The target was an isochorismatase-like domain-containing protein from Actinomycetes.

Target sequence: MSANPVLAGLDGSGALLVVDVQRSFGDPAYLAGYGLDDAASDALVTAIDTIAALVEVARNAELPVVWIELASDPQQPWGSSNWLHGGDPTVMSADEPCIVGTPGADWYGVTPLPGDTRVAKKHYSGFHQTDLDARLREEGIDWVIVAGLTTECCVAATATDAMQNGFPVLIATDATAAYDVRIHTNALEQLALSVARLTTTSELAEALQSTRTESERESTHA

Starting nanobody, numbered sequentially along the chain: QVQLVESGGGLVQPGGSLRLSCAASGFVFIVYAMNWVRQPPGKGLEWVSGISPQGILIVYADSVEGRFTIIRDNDKKMVYLQMTSLKTEDTAVYYCAKDTGDGGSIFKGNFDHEGQGTQVTVSS

Modelled complex:
């Protein structure tokens, strides 16, 4: 049994970052206006199932699961986004995703456990104007796996910030999705150039199981 | 190494029911989609049903939809196929198959069956 190259060069402790797996981004009822074709719809449902499986893999390997959620606040302006989508920095759409206190902010297909680290954000990156970096360092995390929704937006932004903050980044390509399959593929190609090592959930599961078994063997010899 | 052991087949009259079981070992079961495929006498393999790793997505071939139910138990590493309203056309060797995990849609990839299969015979 050879070492799986997926984890090659990674030292210390990892964590799984689960980004924005919430109703506004994952529930078909919230996505009718986005124009997903059948392939994108299938990929989204499959990705959410795969994210749920990856969470269980992380728990079995004793990796912390860190939940990143969009918590939109109508009273906190995001002027550049408002400008981009409506031309007026001061006007937020009533259709803003994940508005705090609404069903659109609820988890979808996944559920945090008590004791999991949870980080609320108001922008794309889980790191931007949050305590995520501090929380990861306090927990002794040295590298991260990034999964969630959507590949080209919040996942990419979070992965990029993680890499820039000095965390080696893995992305499980089947544990993320976009609303267009070509956009998903293009985003992954860009991330693989300079941000993250790409893998799959099954490859990662095999690698993490092998590492845990080897660690347990060495503990009994200590 | 991957092992898939099918059981539960038998001889049944049209309109009858059977429940097939598949015991899986040798791989991280919870991250793979699982499928039932069948081989009718003198014919090639025919896909029957698939279930995603956590059971959120379930798909059936048109010929069995409404009559068959696929179920998985991740704690026990088992896949089941509950068959009802059986027809003579359902006569086949049934295999469970692990999805490779490297295709696009989880039910469009190549199927590798590893077991001996279980024979289902529907005959009056």
């Amino acid at each position: 049994m050879s070492a799986n190259p997926v984890l090659a060069g990674l030292d210390g402790s990892g964590a799984l970052l689960v980004v924005d797996v919430q109703r506004s981004f994952g529930d078909p009822a919230y996505l009718a206006g986005y124009g997903l074709d059948d392939a994108a719809s299938d990929a989204l449902v499959t990705a959410i199932d795969t994210i749920a499986a990856l969470v269980e893999v992380a728990r079995n390997a004793e990796l912390p699961v860190v939940w990143i959620e969009l918590a939109s606040d109508p009273q906190q302006p995001w002027g550049s986004s408002n400008w981009l989508h409506g031309g007026d920095p001061t006007v937020m759409s009533a259709d803003e995703p994940c508005i705090v206190g609404t069903p659109g902010a609820d988890w979808y297909g996944v559920t945090p456990l008590p004791g999991d680290t949870r980080v609320a954000k108001k922008h794309y990156s889980g790191f931007h104007q949050t305590d995520l970096d501090a929380r990861l360092r306090e927990e002794g995390i040295d590298w991260v796996i990034v999964a969630g929704l959507t590949t080209e937006c919040c996942v990419a932004a979070t992965a990029t910030d993680a890499m820039q903050n000095g965390f080696p980044v893995l992305i499980a390509t089947d544990a993320t999705a976009a609303y267009d399959v070509r956009i998903h593929t293009n985003a992954l190609e860009q991330l693989a150039l300079s941000v993250a090592r790409l893998t799959t959930t099954s490859e990662l599961a095999e690698a993490l199981q092998s590492t845990r078994t080897e660690s347990e063997r060495e503990s009994t010899h200590a | 190494q991957v092992q898939l052991v099918e059981s539960g087949g038998g001889l049944v009259q049209p309109g009858g029911s059977l429940r097939l079981s598949c015991a899986a070992s040798g791989f991280v079961f919870i991250v793979y989609a699982m499928n039932w495929v069948r081989q009718p006498p003198g014919k090639g393999l025919e896909w029957v049903s698939g279930i995603s790793p956590q059971g959120i997505l379930i798909v059936y071939a048109d010929s069995v939809e409404g009559r068959f139910t696929i179920i998985r138990d991740n704690d026990k590493k088992m896949v089941y196929l509950q068959m009802t309203s059986l027809k003579t056309e359902d006569t086949a060797v049934y295999y469970c198959a692990k999805d490779t995990g490297d295709g696009g849609s989880i039910f469009k990839g190549n199927f590798d069956h590893e077991g001996q299969g279980t024979q289902v015979t529907v005959s009056s």

Nothing was measured in a lab: the structures and the effect of every swap were computed predictions.

## Step 1: Positions 28 and 55

The binder swaps Val28→Trp/Gly55→Glu were predicted to be very damaging. Val28 had rested against target Ala205 and Glu206, while Gly55 had made a backbone hydrogen bond to target Asp49. The variant could not be placed reliably on the target. A bulky tryptophan may have fitted poorly, or the new glutamate may have been repelled by Asp49. The starting nanobody remained the working design.

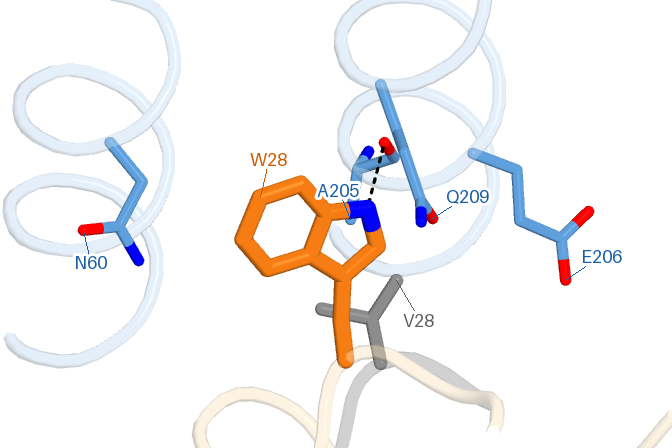
Val28→Trp, with the old side chain in gray, the new one in orange, and target Asn60, Ala205, Glu206 and Gln209 in blue. Only one of the repeated predictions is pictured each time, with dashes for its possible hydrogen bonds; a bond that most other predictions lack is treated as absent in the text.

## Step 2: Positions 28 and 100

Val28→Phe/Thr100→Pro was expected to reduce affinity and was dropped. Unlike Val28, binder Thr100 had made no consistent contact with the target. Proline restricts the backbone, so it could have reshaped its loop without touching the target. With the binding mode uncertain, neither swap could be singled out.

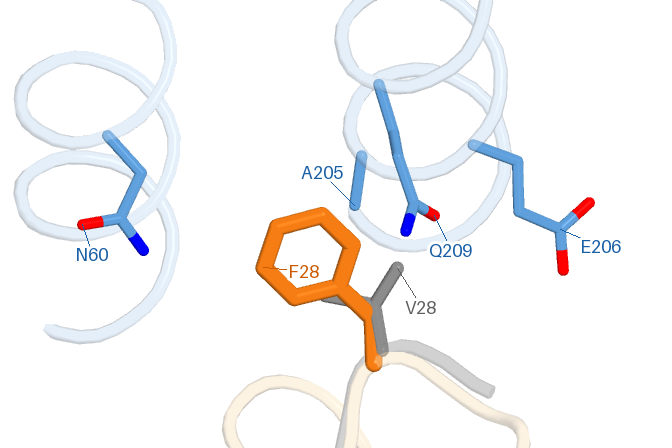
Val28→Phe, shown with target Asn60, Ala205, Glu206 and Gln209.

## Step 3: Positions 28 and 53

The calculation strongly disfavored Val28→Asp/Pro53→Leu. Binder Pro53 had only grazed target Asp49 and Ala53, but its rigid ring may have shaped the loop facing them. Aspartate at position 28 would also have brought a negative charge near target Glu206. No dependable complex emerged to support either explanation, and the working design stayed unchanged.

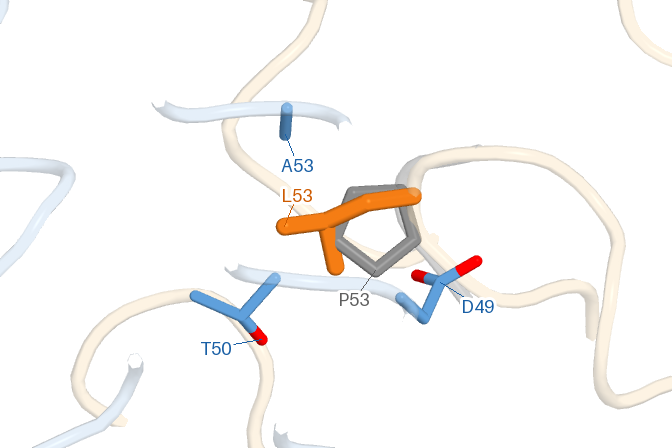
Pro53→Leu, shown with target Asp49, Thr50 and Ala53.

## Step 4: Positions 31 and 32

With Val31→Leu/Tyr32→Leu, the nanobody was expected to be a much weaker binder, so neither swap was kept. Binder Val31 had nestled against target Thr201, Ser202 and Ala205, and Tyr32 had also leaned on Ser202. The new contacts were uncertain. Leucine might have been too long at the first position, or a poor substitute for a flat ring at the second.

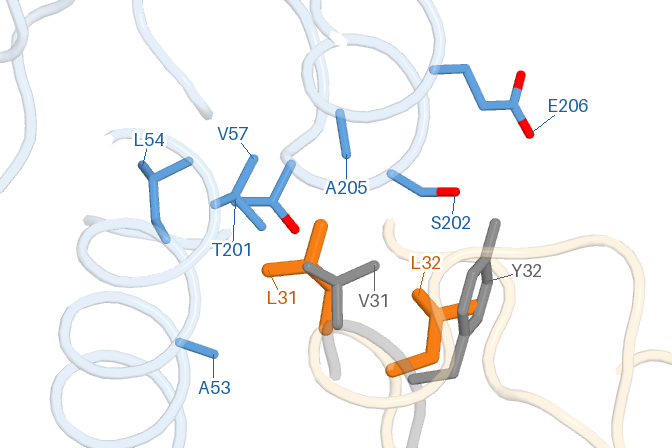
Val31→Leu/Tyr32→Leu, with target residues including Thr201, Ser202 and Ala205.

## Step 5: Positions 27 and 32

Phe27→Lys/Tyr32→Asn was expected to reduce affinity sharply and was set aside. It removed two aromatic binder residues: Phe27, which had brushed target Glu206, and Tyr32, which had lain against target Ser202. The variant had no well-defined position on the target. Polar replacements may have cost both interface packing and support within the loop.

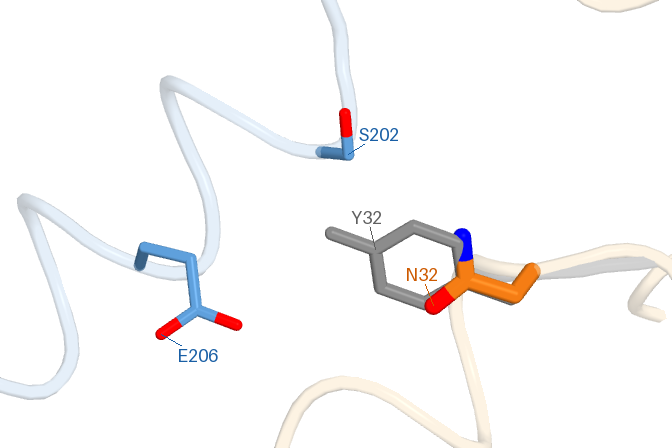
Tyr32→Asn, overlaid on the working design's pose, with target Ser202 and Glu206.

## Step 6: Position 54

The single swap Gln54→Ala was predicted to be damaging. Binder Gln54 had lain across target Asp49, Ala52 and Ala53, with a backbone hydrogen bond to Asp49. Alanine could in principle still make that bond, so lost side-chain packing was the likelier cause, although the variant's placement was too uncertain to confirm it. Glutamine stayed.

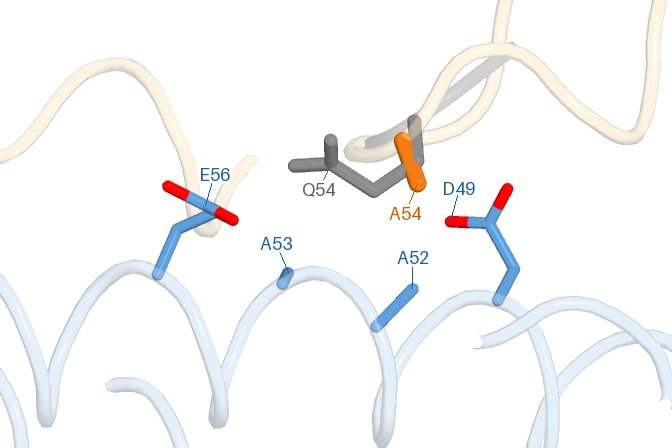
Gln54→Ala, shown with target Asp49, Ala52, Ala53 and Glu56.

## Step 7: Positions 28 and 54

Val28→Phe/Gln54→Met was disfavored by the calculation and was not adopted. It altered two contact sites, one at target Ala205 and Glu206 and the other around target Asp49, and left no trustworthy view of either. Methionine has roughly glutamine's reach without its polar amide, which may have mattered, but the phenylalanine could equally have been responsible.

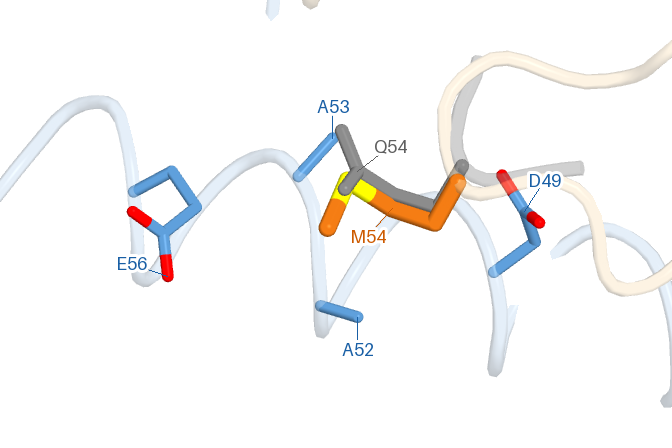
Gln54→Met, shown with target Asp49, Ala52, Ala53 and Glu56.

## Step 8: Positions 28 and 54

The Val28→Ser/Gln54→Asn variant was expected to be a far weaker binder than the working design, which was retained. Serine offers less nonpolar surface than valine, and asparagine holds its amide one carbon closer to the backbone than glutamine does. Both may have reached the target helices less well, though the new contacts could not be established.

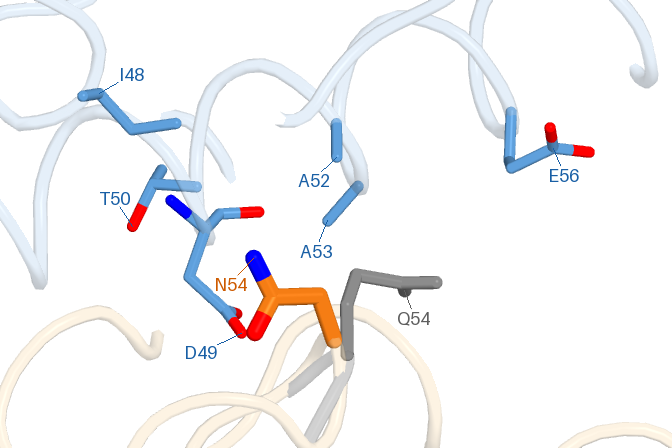
Gln54→Asn, overlaid on the working design's pose, with target residues including Asp49, Ala52 and Ala53.

## Step 9: Position 31

On its own, Val31→Ile was predicted to be highly damaging, so valine stayed. The swap added just one carbon to the side chain lying against target Thr201, Ser202 and Ala205, yet the binder no longer had a clear placement. This suggested a snug site with little spare room, consistent with the result for leucine in step 4.

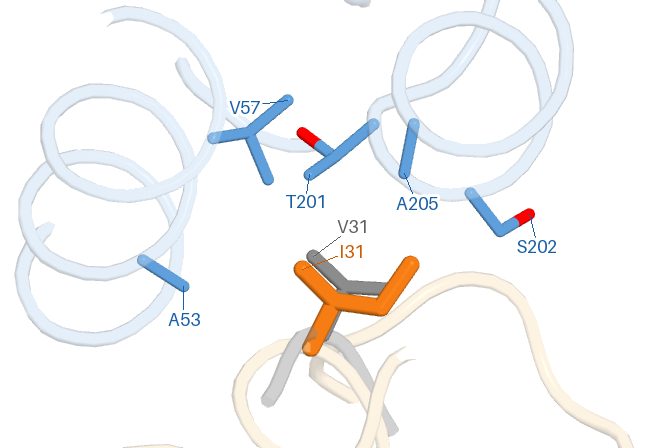
Val31→Ile, shown with target Ala53, Val57, Thr201, Ser202 and Ala205.

## Step 10: Position 57

Leu57→Arg was expected to enhance affinity and entered the working design. Leucine had made only glancing contact with target Val45, Thr46 and Asp49. Arginine settled against target Asp42 and Val45, forming a salt bridge with Asp42 and a hydrogen bond to Thr46. Its long, positively charged side chain apparently suited this acidic stretch of helix, where leucine had offered nothing polar. The predicted gain came even though binder Asp102 now sat near the like-charged target Asp174.

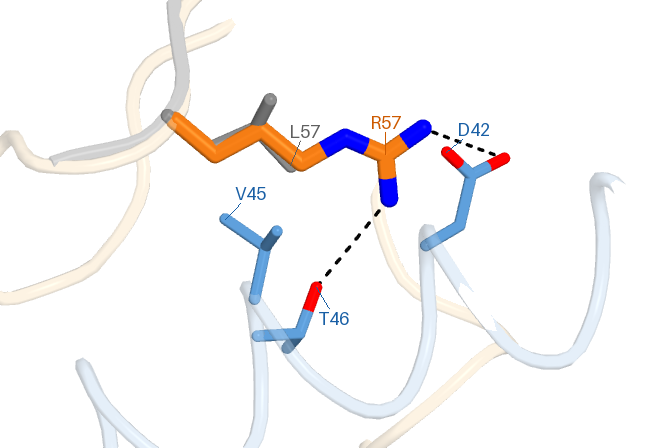
Leu57→Arg, shown with target Asp42, Val45 and Thr46.

## Step 11: Positions 54 and 56

Added to the design carrying Arg57, Gln54→Ala/Ile56→Arg was heavily disfavored by the calculation and was discarded. Binder Ile56 had pressed against target Ile48 and Asp49, with a backbone hydrogen bond to the latter. No reliable arrangement was found for the variant. Arginine may have been a poor partner for nonpolar Ile48, but the alanine swap had already been disfavored alone, so arginine's share was unknown.

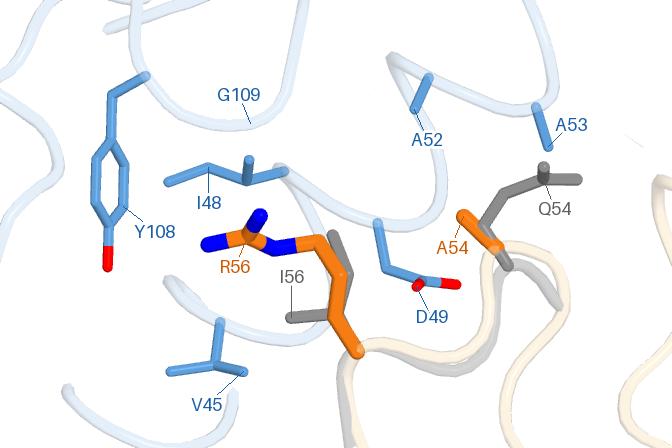
Gln54→Ala/Ile56→Arg, with target residues including Ile48, Asp49, Ala52 and Ala53.

## Step 12: Position 31

Val31→Ile, now in the presence of Arg57, was again expected to reduce affinity greatly and was left out. Valine's fit against target Thr201, Ser202 and Ala205 once more gave way to an ill-defined complex. A salt bridge elsewhere seemingly could not compensate for extra bulk here.

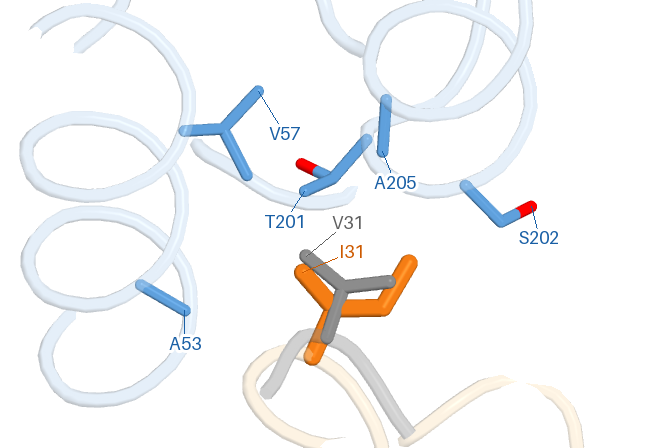
Val31→Ile, with target Ala53, Val57, Thr201, Ser202 and Ala205 drawn around it.

## Step 13: Positions 56 and 106

Ile56→Leu/Ile106→Leu was predicted to be advantageous, and both swaps joined Arg57 in the working design. Their partners did not change: Leu56 still touched target Ile48 and Asp49 and kept the backbone hydrogen bond, while Leu106 still met target Thr46. Elsewhere, binder Asp102 was no longer close to target Asp174.

Leucine branches one carbon farther from the backbone than isoleucine, so a subtly better fit or the eased repulsion may have helped. The contacts did not show which swap mattered.

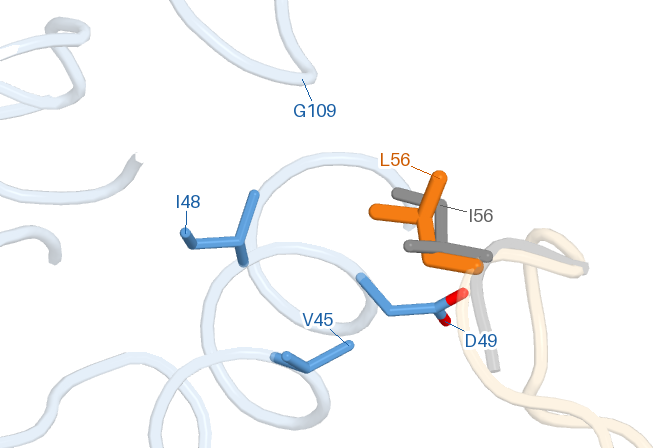
Ile56→Leu, shown with target Val45, Ile48, Asp49 and Gly109.

## Step 14: Position 54

Gln54→His was expected to give a much weaker binder and was not carried forward. Histidine preserved the backbone hydrogen bond to target Asp49 and the contacts with Ala52 and Ala53. It also gained a hydrogen bond to target Glu56, but lost glutamine's packing against Asp49. The rigid ring may have followed the helix less closely than a flexible chain did. An added hydrogen bond was thus no guarantee of a better prediction.

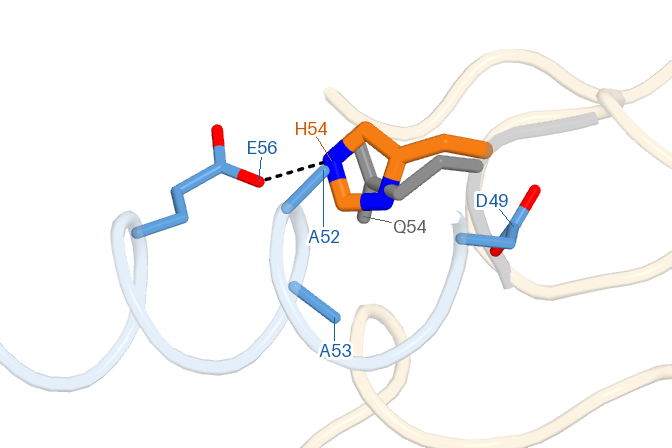
Gln54→His, shown with target Asp49, Ala52, Ala53 and Glu56.

## Step 15: Positions 28 and 55

The calculation favored Val28→Tyr/Gly55→Arg, and both swaps were kept. In the working design, Val28 had touched target Ala205, Glu206 and Gln209, with a backbone hydrogen bond to Glu206. Tyrosine gave up Glu206, retained the other two, reached target Val57 and hydrogen-bonded to target Asn60. Its ring and hydroxyl plausibly suited this mixed nonpolar and polar surface.

Arg55 simply kept glycine's backbone hydrogen bond to target Asp49, though its charge may have complemented the acidic surroundings. Neither swap was tested alone, and the earlier tryptophan and phenylalanine at position 28 had come with other swaps, so the credit could not be assigned to tyrosine.

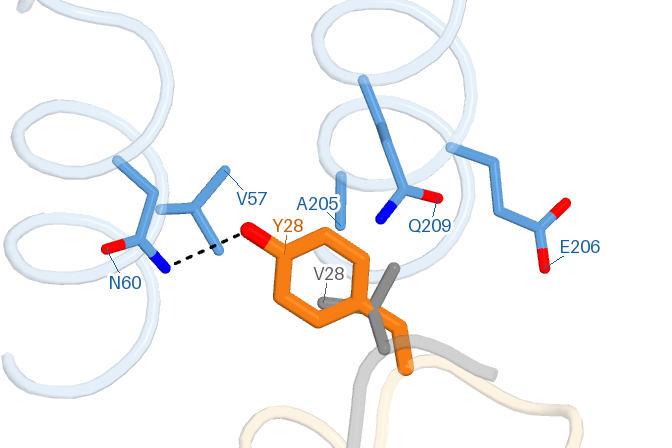
Val28→Tyr, shown with target Val57, Asn60, Ala205, Glu206 and Gln209.

## The resulting design

The best design of the series carried Val28→Tyr/Gly55→Arg/Ile56→Leu/Leu57→Arg/Ile106→Leu. Its interface was modelled with confidence, and it was expected to be a much stronger binder than the starting nanobody.

Final sequence: QVQLVESGGGLVQPGGSLRLSCAASGFYFIVYAMNWVRQPPGKGLEWVSGISPQRLRIVYADSVEGRFTIIRDNDKKMVYLQMTSLKTEDTAVYYCAKDTGDGGSLFKGNFDHEGQGTQVTVSS

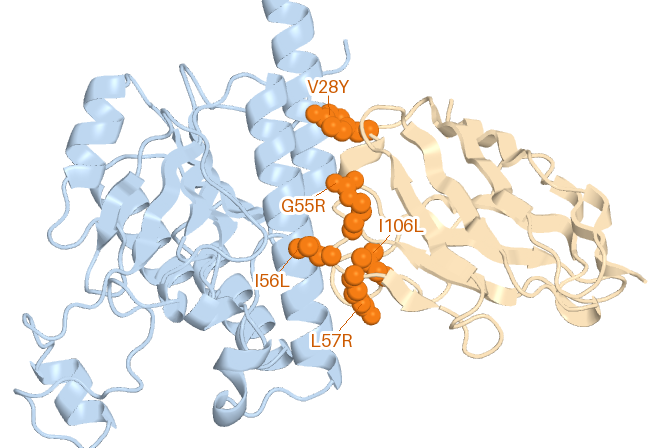
The whole final complex, with the target in pale blue, the binder in pale orange and the side chains that differ from the start as orange spheres.

## What the predictions favored

The predictions favored a binder loop gathered around target Asp49, held by a hydrogen bond from Ser52 and backbone hydrogen bonds from positions 54 to 56. Along that helix, they preferred glutamine at binder position 54 and arginine at 57, the latter pairing with target Asp42. Leucines at 56 and 106, against target Ile48 and Thr46, were favored as a pair.

Around target Ser202 and Ala205, the preferred binder kept a compact valine at 31 and an aromatic tyrosine at 32, although the latter was never varied alone. Tyrosine at 28 was favored together with arginine at 55.

The clearest things to avoid were extra bulk at binder position 31 and alanine or histidine at 54. Acidic residues at 28 or 55, and loss of the rings at 27 and 32, also looked unfavorable, but only on the evidence of paired swaps.